Changing a nanobody against HypA

The target is the putative hydrogenase nickel incorporation protein HypA from Candidatus Nitrospira inopinata: MHELHLMKQVVKAVEAGLASSPGAKPLTVRLKVRLGSHMMEHEPSTIQTSFELAARGTRLEGATVEIRPFDGKGWCPRCRWDGTLEGAALCPRCGGTMLQGQEAPEVVVHEVVVEE

The starting nanobody, numbered sequentially along its chain, is: QVQLQESGGGTVQPGGSLKLSCSAAPEIISSIKSMGWFRQAPGQEREFVAGIQLKIPILYYADSVKGRFTISRDNAMNAVYLQMNSVKAEDTAVYYCAARRSKGSLSRPEEVDYWGQGTQVTVSS

This is the structural model for those sequences.
């Protein structure tokens, strides 16, 4: 189950980001999915259902998920953000090497809106 | 040395829009984990408006601005923006950029490690 495994990884990453905010309740999780990935071969409803299954019993249960494509032209593994950096090899934040293509993650967390 | 620099303040009509920007000095970029905005109206204490964790972007809003204001960051995560829509007279204040070296909510002034100088937003007819 490629989709469910990836969504479980997303849930773990978001929960780790919320560890210092125990009173925060996630409302919306905005994801980006890399163009040309196996995840993009699925219908949006399949991705949605995979997220809902992965979120069951976690802090993310009941949160809304929004999914958008990204081109995978840049990902900084140190700073953990996606960039559309036309031909750039270095992260402008940390100076590290940007990952591209299949080296970039299939799914990234773009934004999480929480309620306190 | 200036560690956070705000821009974009000014006068706006009720119902209008304004976008504030804040950039972090290169010296602190790698150490900050959250950025956000506070505001202070005359005779009031400085109050939280919106905040964002920078690595995994977790967005926080005060109830008074929810649905009207949007916090965001640039791709390099060295700047944050506050898009203010449907502004009201009650939004008139000095807006301060804030940054924190620890993850989590940036909801209390005592949790702030770096403050900007403030930028005035005036909502008037």

Every structure and every shift in binding described here is predicted rather than measured.

1. I29→A with L106→K, applied to the starting nanobody, yields a tighter predicted binder. In CDR1, I29 only grazes target R93, and alanine makes no lasting contact. In CDR3, L106 has no steady partner, whereas lysine forms a salt bridge with target E116. That charge pair is a plausible source of the gain, though this candidate cannot separate the two changes. Both are carried forward.

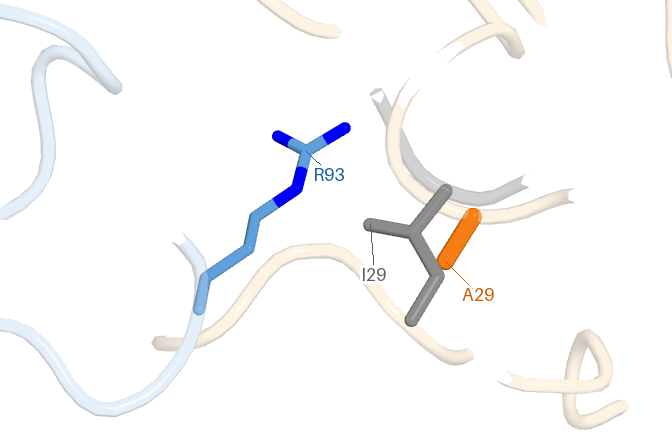
I29→A near target R93, with the old side chain gray, the new one orange and target residues blue. The close-ups each come from a single predicted structure, whose polar contacts are dashed; the text goes by what most predictions agree on, which may be fewer bonds.

2. L59→K pushes predicted binding downward. This CDR2 leucine lies against E111 and V113 of a target strand, and its backbone hydrogen-bonds with target V112 and V114. Lysine gains a salt bridge with E111 but loses V113 and the V114 bond. Binder Y61 also leaves V113, and binder R73 nears the like-charged target R80. The new charge pair apparently cannot repay the lost fit, so leucine stays.

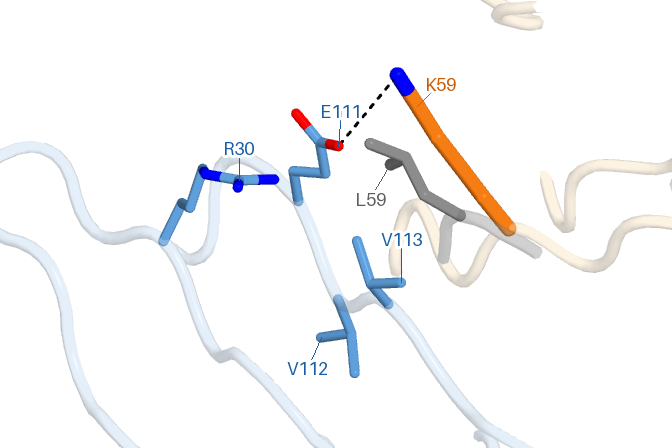
L59→K with target R30, E111, V112 and V113.

3. The K106→M variant is predicted to underperform the best design so far. Methionine is long and flexible like lysine, but uncharged, and the salt bridge with target E116 disappears with nothing in its place. This single change suggests that the positive charge matters here, and lysine is kept.

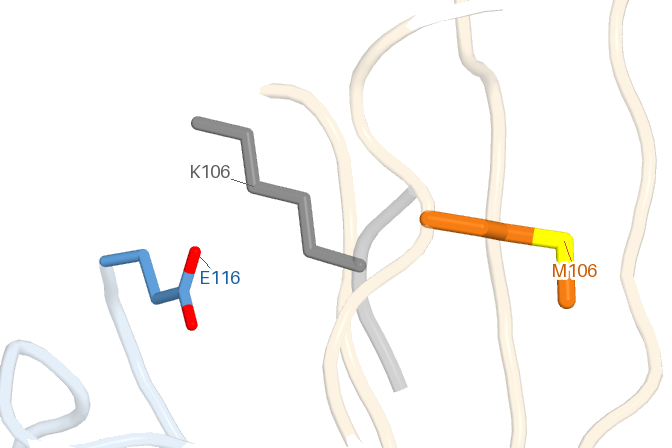
K106→M with target E116.

4. For L59→D, the predicted effect is strongly unfavorable. The candidate cannot be placed on the target with confidence, so there are no new contacts to read. Aspartate probably offers too little nonpolar surface to target V113, and it would bring a negative charge near target E111.

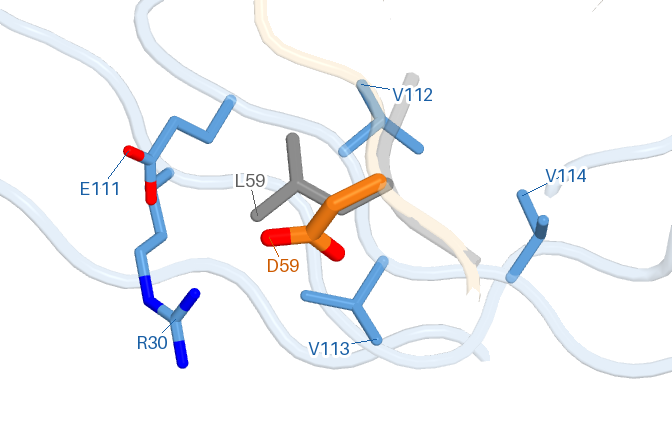
L59→D laid onto the earlier design's pose, with target R30, E111, V112, V113 and V114.

5. I56→A yields a much looser predicted binder, with no reliable binding arrangement. In the best design so far, this CDR2 isoleucine rests against G17 in a target helix and R80 in a target loop. Alanine is nonpolar too, but is presumably too short to fill that space.

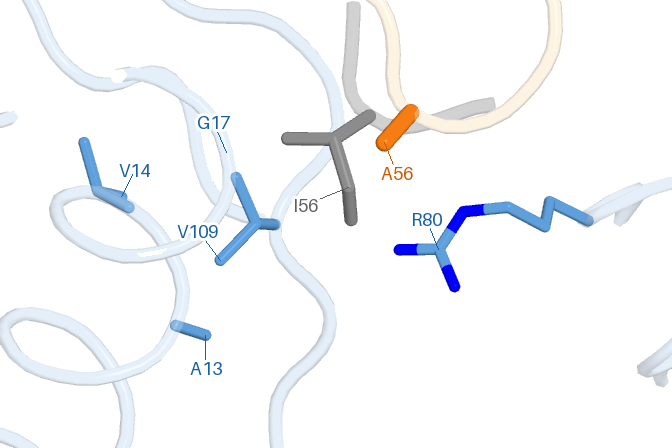
I56→A with target A13, V14, G17, R80 and V109.

6. Together, I56→R and L59→V push predicted binding far downward, leaving the placement uncertain. Arginine would put a positive charge where isoleucine touches target G17 and R80, itself positive. Valine is shorter than leucine and may not span target E111 and V113. Either change, or both, could be responsible.

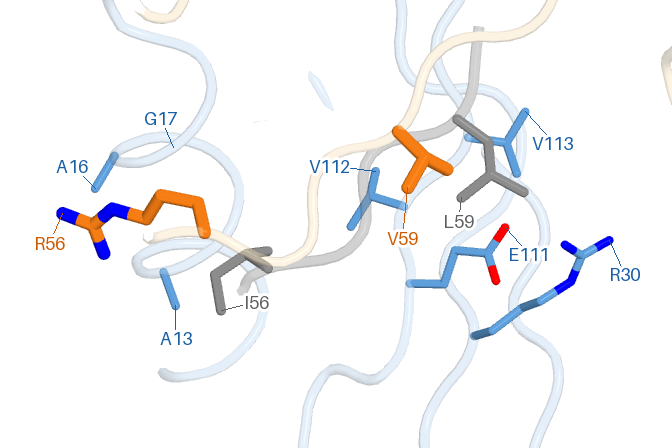
I56→R and L59→V with target A13, A16, G17, R30, E111, V112 and V113.

7. The L59→F variant falls far short of the best design so far in predicted binding, and no trustworthy complex emerges. Phenylalanine preserves nonpolar character, but its rigid ring may not fit where leucine meets target E111 and V113. Hydrophobicity alone does not seem to be enough.

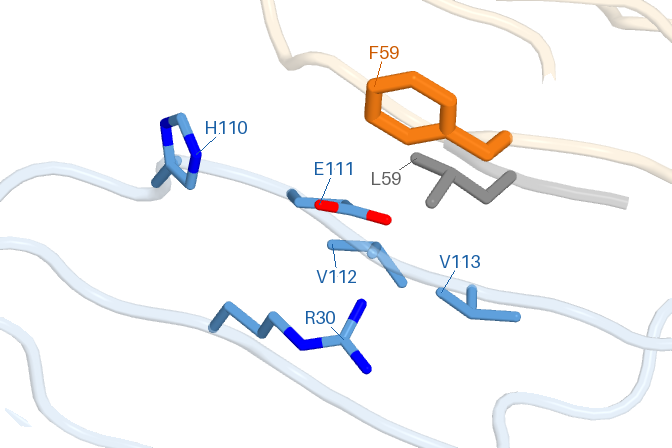
L59→F with target R30, H110, E111, V112 and V113.

8. The computed effect of L59→Q is strongly unfavorable, again without a dependable placement. Glutamine is near leucine in size, but its polar amide is probably a poor partner for target V113. Read alongside phenylalanine, this suggests that the position needs both suitable shape and nonpolar chemistry.

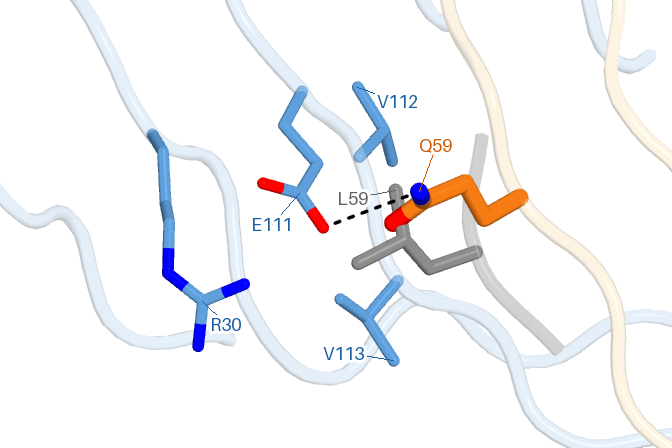
L59→Q with target R30, E111, V112 and V113.

9. Y60→D yields a far weaker predicted binder whose position on the target is unresolved. The CDR2 tyrosine lies across target V114, E115 and E116. Aspartate removes that broad aromatic surface and would set a negative charge beside the glutamates, so lost packing and repulsion may both contribute.

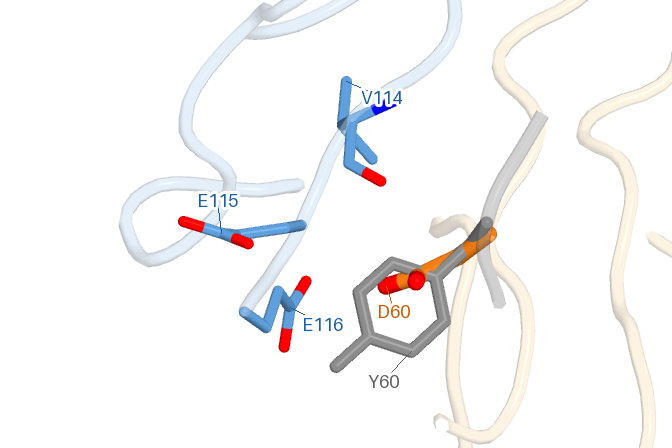
Y60→D with target V114, E115 and E116.

10. G104→A moves predicted binding essentially nowhere. Glycine and alanine at this CDR3 position both just brush target S20 and S21, so the added methyl group seems to find little to hold. Elsewhere, binder R73 approaches the like-charged target R80 with no evident net cost. Glycine is retained.

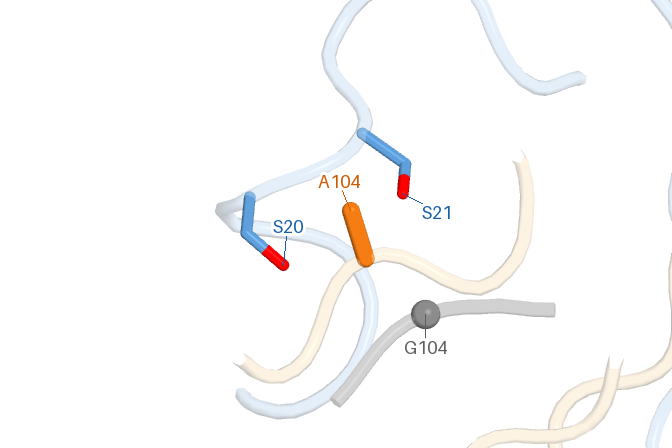
G104→A with target S20 and S21.

11. The A29→S variant's predicted binding parallels that of the best design so far. Alanine has no steady partner, and serine makes only a glancing contact with target R93. This CDR1 position appears peripheral, accepting either small side chain, and alanine remains.

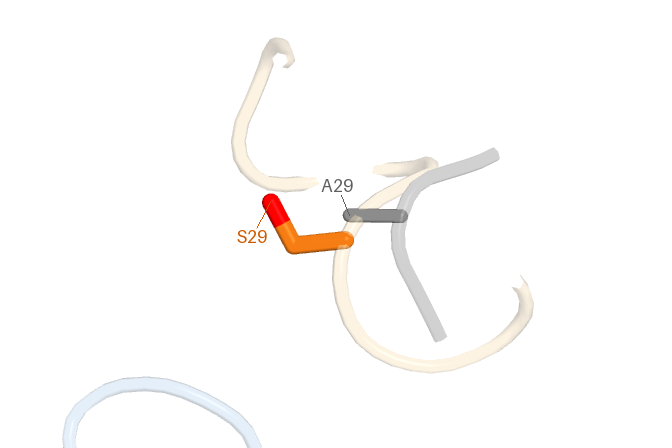
A29→S, with no target residue close enough to be drawn.

12. For S107→M, the predicted effect is favorable. Neither serine nor methionine at this CDR3 position keeps in touch with the target, so the contacts do not explain the gain. An influence on the loop's shape is possible but unproven. M107 joins the best design so far.

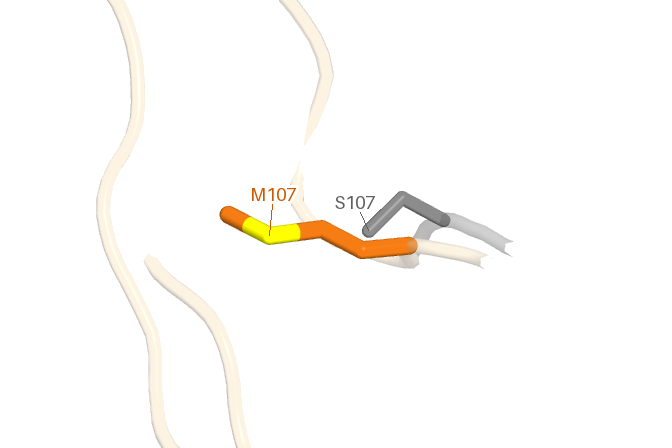
S107→M, with no target residue close enough to be drawn.

13. K55→G yields a tighter predicted binder. The CDR2 lysine hydrogen-bonds to the backbone of target R78, whereas glycine only skims target R80. Binder N75 takes over the R78 bond and leaves target W81, binder I56 shifts from target G17 to A13, and binder K66 loses its salt bridge with target E115. Glycine may let the loop settle better, or it may help by removing a positive charge near the target's arginines. It is carried forward.

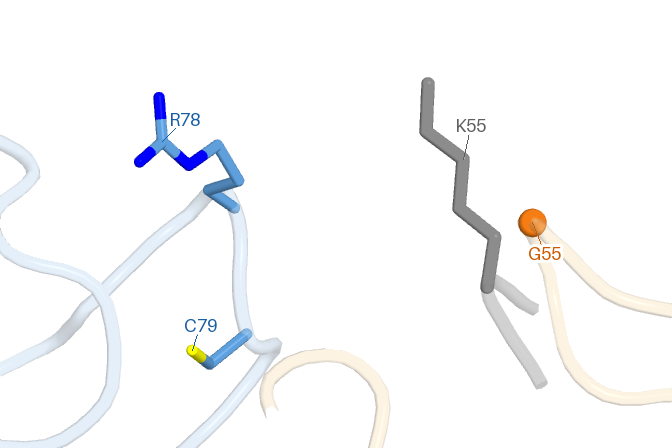
K55→G with target R78 and C79.

14. G55→D with I58→L pushes predicted binding downward. Aspartate finds no steady partner despite the nearby target arginines, and it restricts the backbone more than glycine does. At CDR2 position 58, leucine keeps isoleucine's contacts with target L18 and V112 but loses V114. Binder I56 slips from target A13 back to G17, and binder N75 loses its bond to target R78. The cost cannot be assigned to either change alone, and neither is kept.

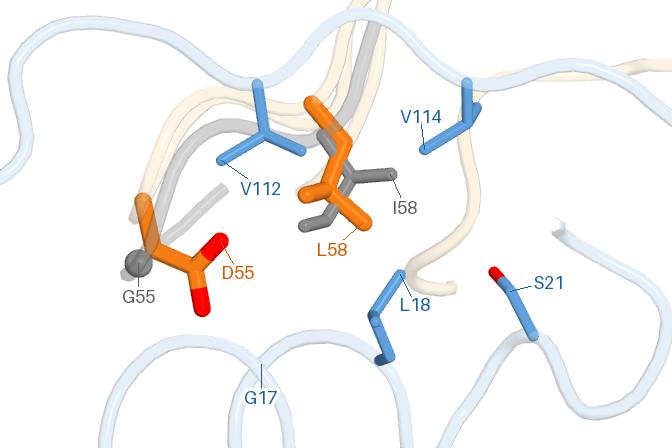
G55→D and I58→L with target G17, L18, S21, V112 and V114.

15. The L59→W variant is predicted to bind far more weakly than the best design so far, with no convincing placement. The large indole ring probably cannot take leucine's place against target E111 and V113 while the backbone stays paired with target V112 and V114. Leucine stays.

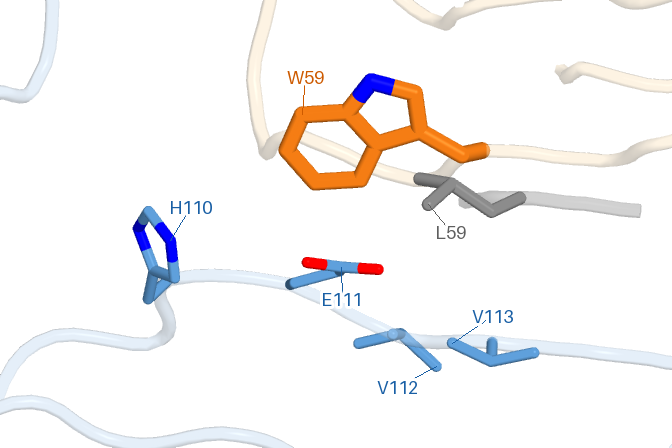
L59→W with target H110, E111, V112 and V113.

The best design overall is candidate 13, which carries I29→A, K55→G, L106→K and S107→M. It is predicted to bind far better than the starting nanobody, with a confidently modelled interface. Its sequence is: QVQLQESGGGTVQPGGSLKLSCSAAPEIASSIKSMGWFRQAPGQEREFVAGIQLGIPILYYADSVKGRFTISRDNAMNAVYLQMNSVKAEDTAVYYCAARRSKGSKMRPEEVDYWGQGTQVTVSS

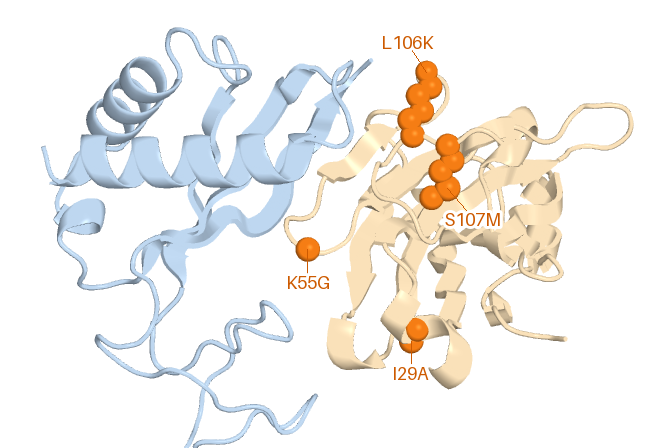
The final complex, with the target pale blue, the binder pale orange and side chains that differ from the start as orange spheres.

The predictions favor a binder whose CDR2 runs along the target strand from H110 to E115, with P57 and L59 pairing backbone to backbone with target V112 and V114. Around that pairing, they favor well-fitted nonpolar side chains: I56 against target A13, I58 against target L18, V112 and V114, and L59 against target E111 and V113. Aromatic Y60 covers target V114 to E116, and Y61 meets target V113. Binder Q53 and N75 add hydrogen bonds to the backbone of target G17 and R78.

At the edges, the predictions favor glycine at binder position 55, methionine at 107 for reasons unclear, and lysine at 106 beside target E116, although the final model shows that pair in contact without a salt bridge. Binder positions 29 and 104 tolerate the small swaps tried. The predictions argue against shrinking I56 to alanine, putting an acid in place of Y60, or replacing L59 with a charged, polar or aromatic residue, even one that gains a salt bridge.